A tryptophan sits in a helical stretch of a DUF551 domain-containing protein from Clostridium, with a phenylalanine a few residues along and lysine-bearing loops nearby. This protein was the target for a nanobody that was altered one variant at a time, each built on the running best and compared with it. All structures and binding outcomes here were computed, and none was checked by experiment.

The target sequence: MERKWISVKLKLPTSSGRFEVTIKSKGKRYIEICNYNSQSKIYPWGSKWEQFNVIAWRERDKPYQED

The starting nanobody: QVQLQESGGGLVQAGGSLRLSCAASGGDLDDYAMAWFRQAPGKAREFAAGINWNGVFTDYEDSVKGRFTISRDNAKNTMYLQMNSLKPEDTAVYYCAAIDLLIPPPGLRPEDVDYWGKGTQVTVSS

In silico complex, binder last:
């Protein structure tokens, strides 16, 4: 079952963590894993040294679980 | 592609006010961080003011802080720069800039800008 993308314009994560994100760059879209800092009021995605145009996010998939 | 067109420049006496506008076509401004840059005669093009996609975050060069106000109206696809208490040192060509980020990066440089306007001249006489 496909997990739904959440637009950053609709809402942001409630806490810091690592999320699957859609990044838009030069008219193309990429999926990456990105840190989100809920305490950063200005640069919550990435850092001030490396900015990402994150347009959507979702929780990462659950890890493999053995029998 | 986004096209940007500035307006509202002109000649004004020191202490006066001007309001610049930047109208966009070919794209929605709410997908972009926006900025005003200025280029004084014989100088490099330099950041003056920046604003994030929804207008909540703004940033200003120290020399204009308290005098200039950047704003945007995404419903009209337009950005503004209200310039008060103008000084002769504010004389420059002012450029509208769009950046393909939702938030303007710190230390925004001309190389970081994706779309430029054509510029509008502001001349402040004493």
């Amino acid at each position: 079952m496909e997990r739904k993308w959440i637009s950053v314009k609709l809402k942001l994560p409630t806490s810091s963590g690592r999320f699957e994100v859609t990044i838009k760059s030069k008219g193309k879209r990429y999926i990456e894993i990105c840190n989100y800092n809920s305490q950063s009021k200005i640069y919550p995605w990435g850092s001030k040294w490396e900015q990402f145009n994150v347009i959507a996010w979702r929780e990462r998939d659950k890890p493999y679980q053995e029998d | 592609q986004v096209q940007l067109q500035e307006s509202g420049g002109g000649l004004v006496q020191a202490g006066g006010s001007l309001r610049l506008s930047c109208a966009a076509s070919g794209g929605d401004l709410d997908d972009y961080a926006m900025a005003w840059f200025r280029q004084a005669p014989g100088k490099a093009r330099e950041f003056a003011a920046g604003i994030n996609w929804n207008g909540v975050f703004t940033d200003y060069e120290d020399s204009v802080k308290g005098r200039f106000t950047i704003s945007r109206d995404n419903a009209k696809n337009t950005m503004y720069l209200q310039m008060n208490s103008l000084k002769p040192e504010d004389t420059a060509v002012y450029y509208c800039a769009a950046i393909d980020l939702l938030i303007p990066p710190p230390g925004l440089r001309p190389e970081d800008v994706d779309y430029w306007g054509k510029g509008t001249q502001v001349t402040v006489s004493s």

Residues are numbered sequentially along each chain, with no antibody numbering scheme. The starting nanobody had no reliably predicted position on the target.

The first variant carried P105H in the nanobody's CDR3 loop, where the proline had no contacts that could be assigned. Predicted binding was weaker. The histidine version also lacked a dependable pose, leaving no contacts to explain the drop.

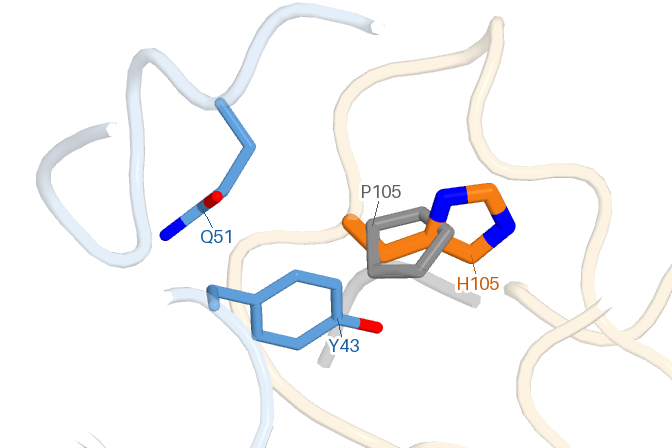
P105H near target Y43 and Q51, with the old side chain in gray, the new one in orange and target residues in blue. These views use one predicted model apiece and draw its polar contacts as dashes; some don't hold up in repeat predictions, and the text doesn't count them.

Next came L101F/P110E, at two CDR3 positions that likewise had no defined contacts. This variant was more likely to bind, by the model, and became the running best. A clear pose emerged, with F101 resting against target W49, F52 and N53, while E110 made no consistent contact. An aromatic ring meeting two others is a plausible anchor, although the paired substitutions could not be separated on this result alone.

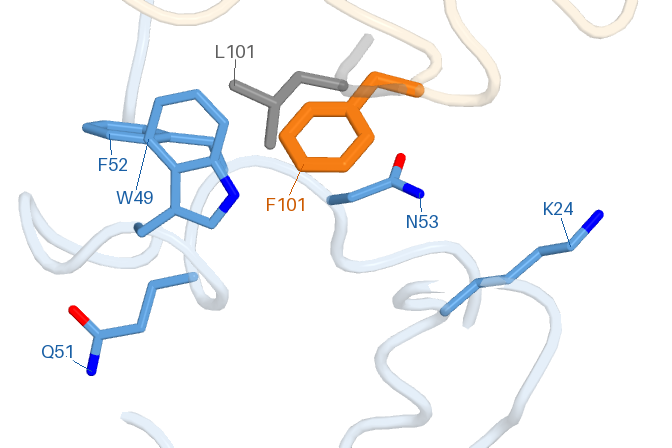
L101F beside target W49, F52 and N53.

L102G/I103Y changed the next two residues of the loop. L102 had lain against target I55 and made a backbone hydrogen bond to N53, and I103 had touched target Y43. Predicted binding fell sharply, and the pose became uncertain. Glycine may have given up useful hydrophobic contact, or tyrosine may have been too bulky.

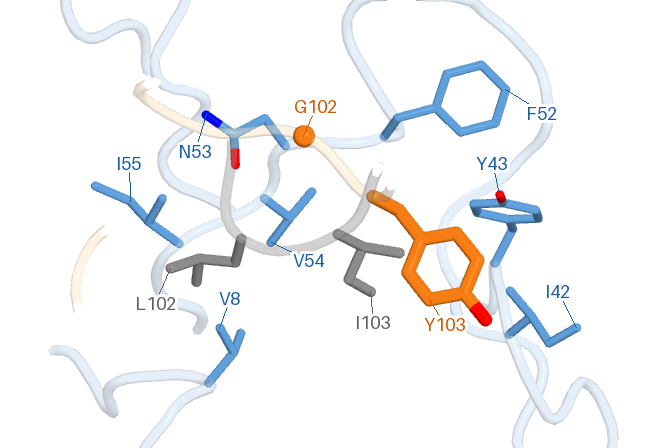
L102G/I103Y laid onto the earlier pose, with target Y43, F52, N53 and I55.

F101Y/P105S replaced two residues that shared the target's W49 and F52, with F101 also reaching N53. By the model, the variant was far less likely to bind, and it had no reliable placement. Both substitutions brought a hydroxyl to a largely nonpolar patch, and serine also removed proline's backbone constraint. Either could have been responsible.

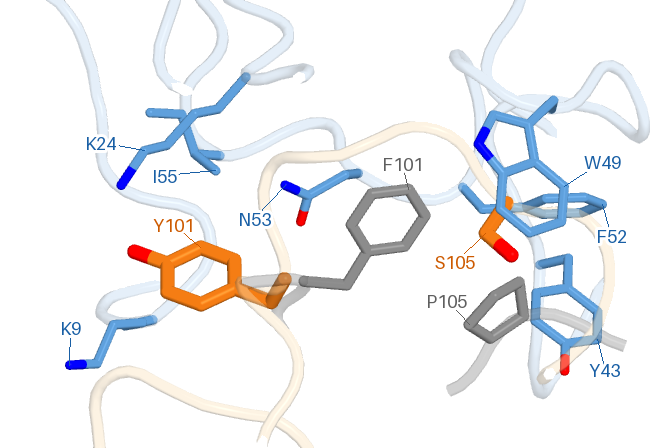
F101Y/P105S laid onto the earlier pose, with target W49, F52 and N53.

L102R exchanged only the leucine that contacted target I55 and N53. Predicted binding was much weaker, with no trustworthy pose. A long, charged side chain is probably a poor partner for isoleucine, and the earlier glycine variant fitted the same reading: this position seemed to need a hydrophobic side chain.

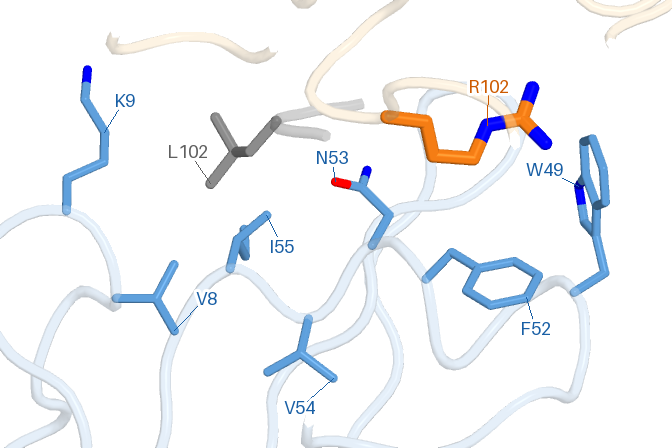
L102R laid onto the earlier pose, with target V8, K9, N53 and I55.

In P106T, the residue replaced was a CDR3 proline that leaned on target Y43 and F52. The modelled chance of binding dropped steeply, and the nanobody no longer settled in one place. Proline restricts the backbone and fits well against aromatic rings, so threonine may have cost both loop shape and surface fit.

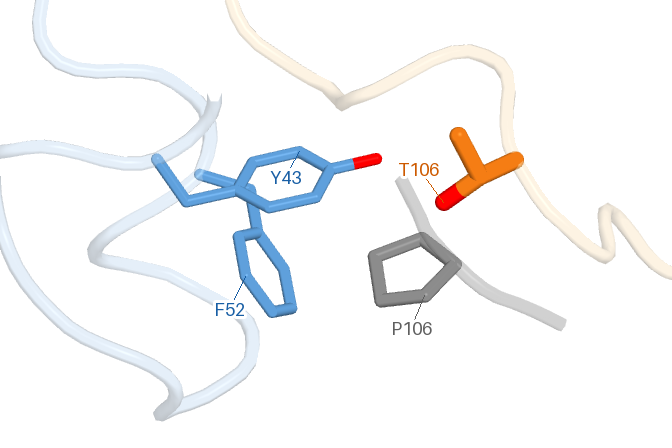
P106T laid onto the earlier pose, with target Y43 and F52.

F101L restored the original leucine in place of the ring touching target W49, F52 and N53. The result was less likely to bind, by the model, and lacked a firm pose. Since this variant differed from the start only by P110E, the glutamate was not enough on its own. In this version of the loop, the pose apparently depended on the phenylalanine.

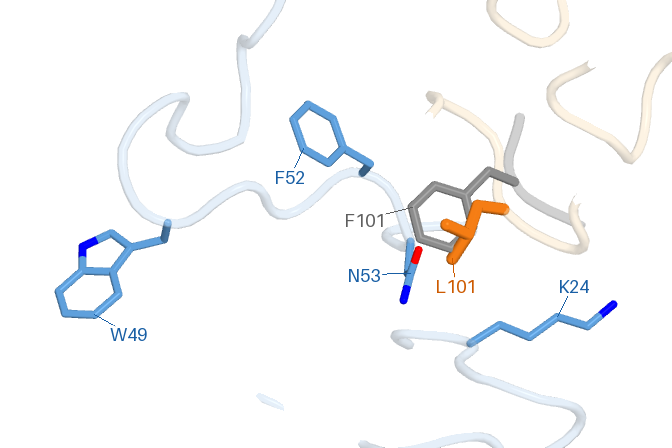
F101L beside target K24, W49, F52 and N53.

P104L replaced a CDR3 proline whose backbone formed a hydrogen bond to target Y43. Predicted binding strengthened, and the substitution joined L101F/P110E in the running best. L104 only grazed Y43, so its own contacts did not explain the gain. Removing one of three consecutive prolines may have let neighboring residues sit more comfortably.

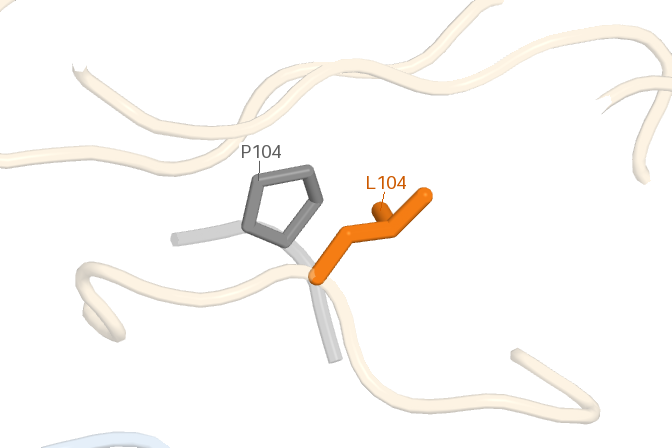
P104L, with no target residue close enough to be drawn.

D100N altered a CDR3 aspartate that made a salt bridge with target K24 and a backbone hydrogen bond to N53. The model rated this variant much less likely to bind. N100 kept the hydrogen bond but lost the salt bridge. Asparagine is nearly the same size as aspartate, which pointed to the missing negative charge as the likely cause.

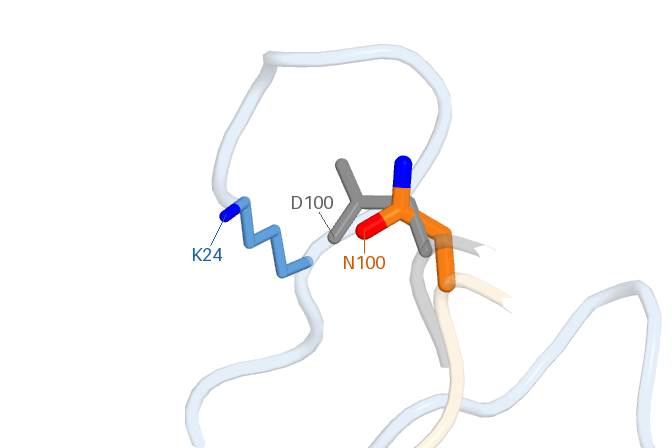
D100N beside target K24.

P105F put a large ring where the proline met target W49 and F52. A steep loss in predicted binding followed. The pose shifted, and F105 found no lasting contact. Nanobody F101 also came off W49, while I103 lost both its side-chain contact and its backbone hydrogen bond with F52. Together with the histidine and serine variants, this suggested that proline's compact, rigid shape mattered here.

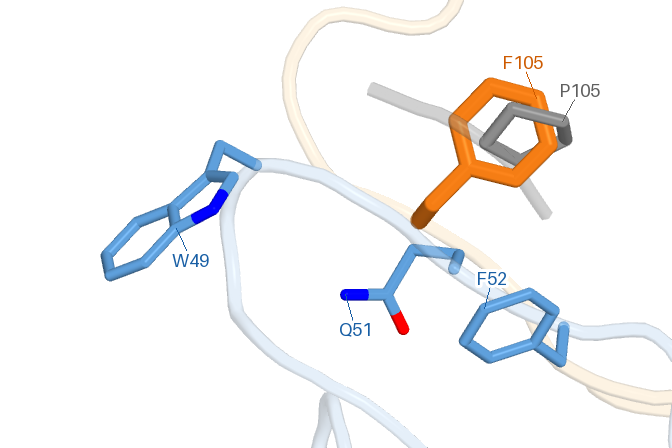
P105F among target W49, Q51 and F52.

F101L was then tested with L104 in place, once more replacing the phenylalanine that lay against target W49, F52 and N53. The variant was more likely to bind, by the model, and took over as the running best. L101 touched the same residues, and nanobody L102 gained a backbone-to-backbone hydrogen bond with F52. The only difference from the earlier F101L variant was P104L, so the preferred side chain depended on the rest of the loop. Perhaps the smaller leucine now allowed the two backbones to approach more closely.

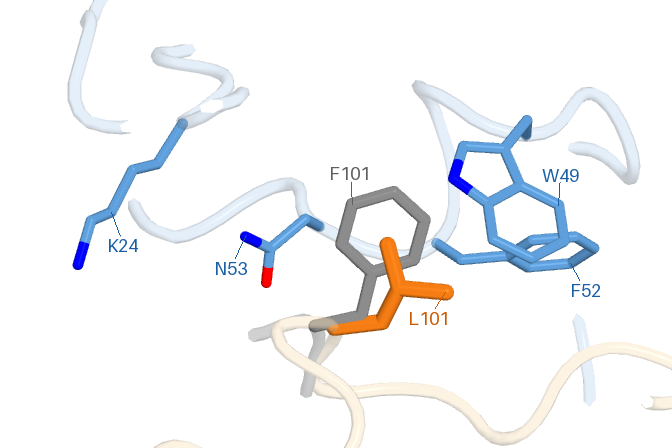
F101L with target W49, F52 and N53 and the nearby K24.

V56G removed a CDR2 side chain that had no regular contact with the target. Predicted binding was essentially unchanged, and the running best kept its valine. G56 made no steady contact either, consistent with a position outside the interface.

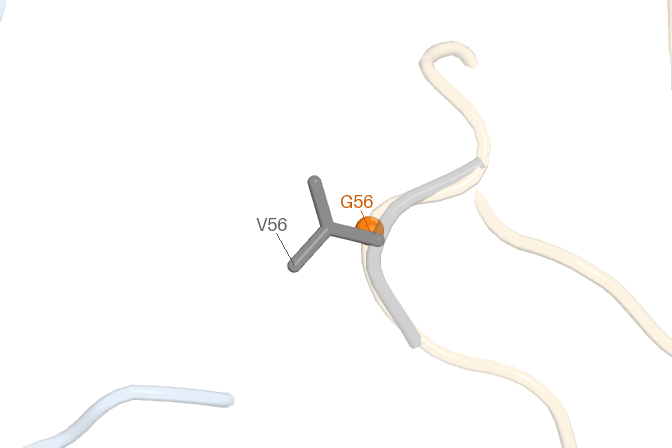
V56G, with no target residue near enough to appear.

D100N was applied to the current loop, in which the aspartate's only steady contact was its backbone hydrogen bond to target N53. Binding was predicted to be far weaker, and the pose could no longer be trusted. The K24 salt bridge therefore could not be the whole explanation for this position. The charge may have attracted the lysine-rich target from a distance, or helped hold CDR3 in shape.

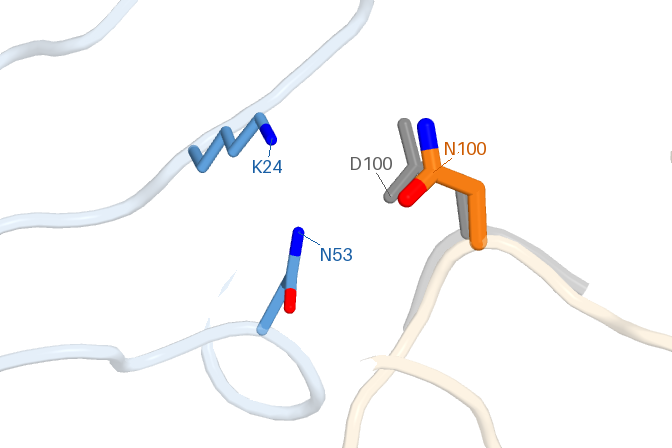
D100N near target K24 and N53.

I99V/I103G shrank two CDR3 side chains. I99 had no stable contact, whereas I103 touched target Y43 and F52 and shared a backbone-to-backbone hydrogen bond with F52. By the model, binding was about as likely as before, so the pair was not carried forward. G103 retained the hydrogen bond and V99 reached target W49, but the side-chain contacts at 103 disappeared, as did nanobody P106's contact with Y43. The gains and losses may have cancelled.

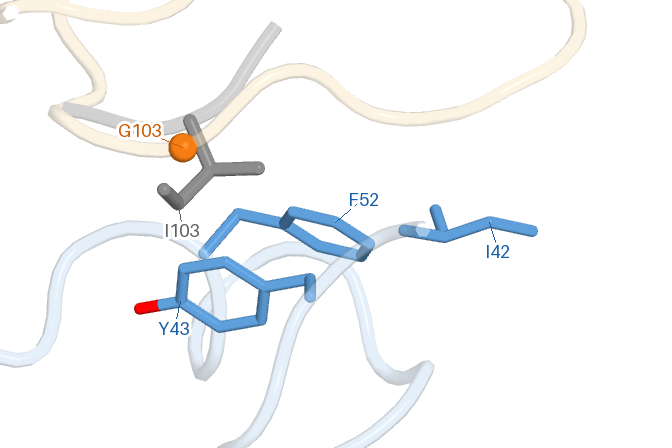
I103G beside target I42, Y43 and F52.

D30Q/I103Y combined a change in CDR1, where D30 formed a salt bridge with target K9, with another replacement of the isoleucine lying against Y43 and F52. Predicted binding was much weaker. Q30 only brushed K9, while Y103 kept the backbone bond to F52 and lay against target P44, W45 and F52. Losing the charge pair was a plausible cause, but tyrosine at 103 had now appeared in two poorly rated variants and could have shared the blame.

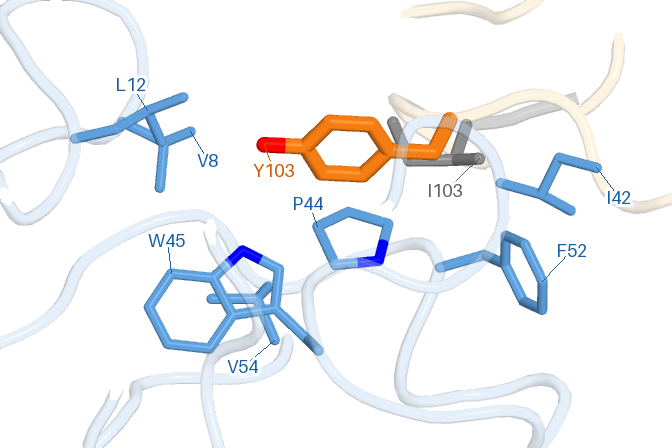
I103Y with target I42, P44, W45 and F52.

W53Y/P106L changed the nanobody's CDR2 tryptophan, which rested on target K9, and the proline next to target Y43 and F52. This pair left the nanobody far less likely to bind, by the model, and without a convincing pose. Tyrosine offers less surface to a lysine side chain than tryptophan does. However, P106T alone had caused a similar collapse, so losing the proline might have been enough.

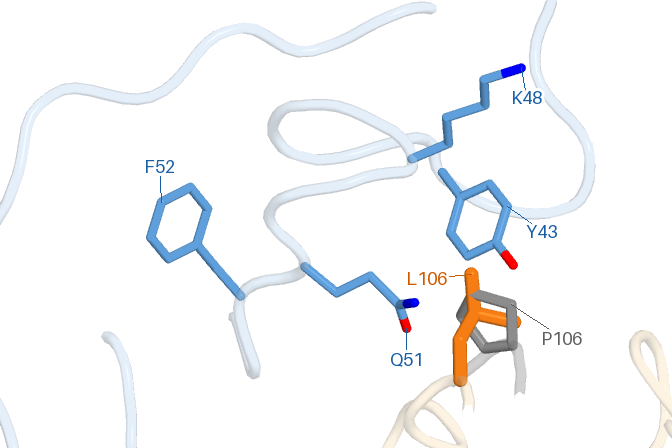
P106L beside target Y43, K48, Q51 and F52.

V56G/I103G placed glycines at the CDR2 valine that made no steady contact and at the CDR3 isoleucine that touched target Y43 and F52. Predicted binding was stronger, and this became the running best. G56 stayed out of contact and G103 preserved the backbone bond to F52. Nanobody I99 and L108 both gained contact with target W49, while P106 lost Y43. Removing bulk at 103 may have let the loop settle toward W49, but both substitutions had earlier appeared in neutral variants, and neither could be credited alone.

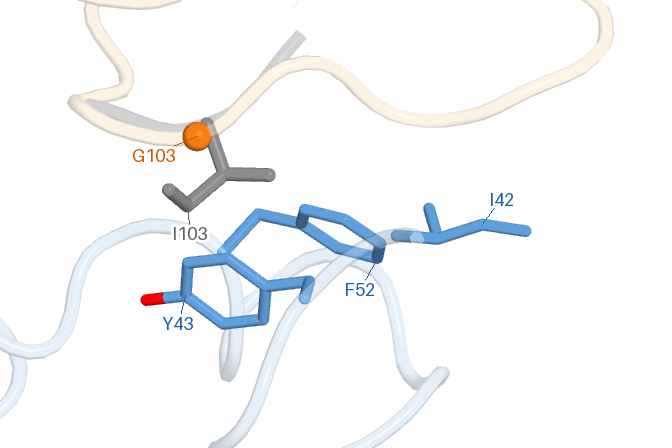
I103G near target I42, Y43 and F52.

That variant was the best overall, with a confidently modelled interface and far stronger predicted binding than the start. It carried V56G/I103G/P104L/P110E, and position 101 had returned to leucine.

Its sequence: QVQLQESGGGLVQAGGSLRLSCAASGGDLDDYAMAWFRQAPGKAREFAAGINWNGGFTDYEDSVKGRFTISRDNAKNTMYLQMNSLKPEDTAVYYCAAIDLLGLPPGLREEDVDYWGKGTQVTVSS

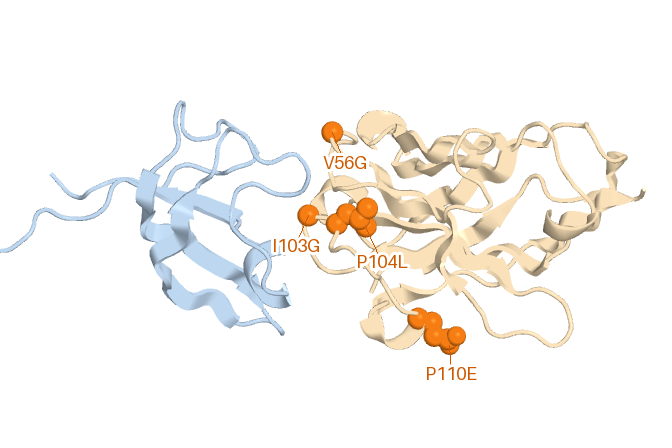
The final complex, with the target in pale blue, the nanobody in pale orange and the side chains that differ from the start as orange spheres.

For this target, the predictions favor a mostly nonpolar CDR3 gathered around W49 and F52. Nanobody L101 and P105 touched both rings, and I99, L108 and D112 added contact with W49. Position 101 suited leucine or phenylalanine depending on the loop, with leucine preferred once 104 was also leucine. Position 102 appeared to need a hydrophobic side chain for target I55. The backbones of 102 and 103 bonded to target F52, and glycine was sufficient at 103.

Around that core, the predictions favor keeping aspartate at 100 and prolines at 105 and 106. The best design also held target K9 with nanobody D30, D31 and W53, and touched target I42 with F57, although none of these was tested alone. The changes to avoid are neutralizing D100, putting a charge at 102 and replacing either of those prolines. Tyrosine at 101 or 103 and the loss of D30 or W53 also call for caution, though each was tried only as part of a pair.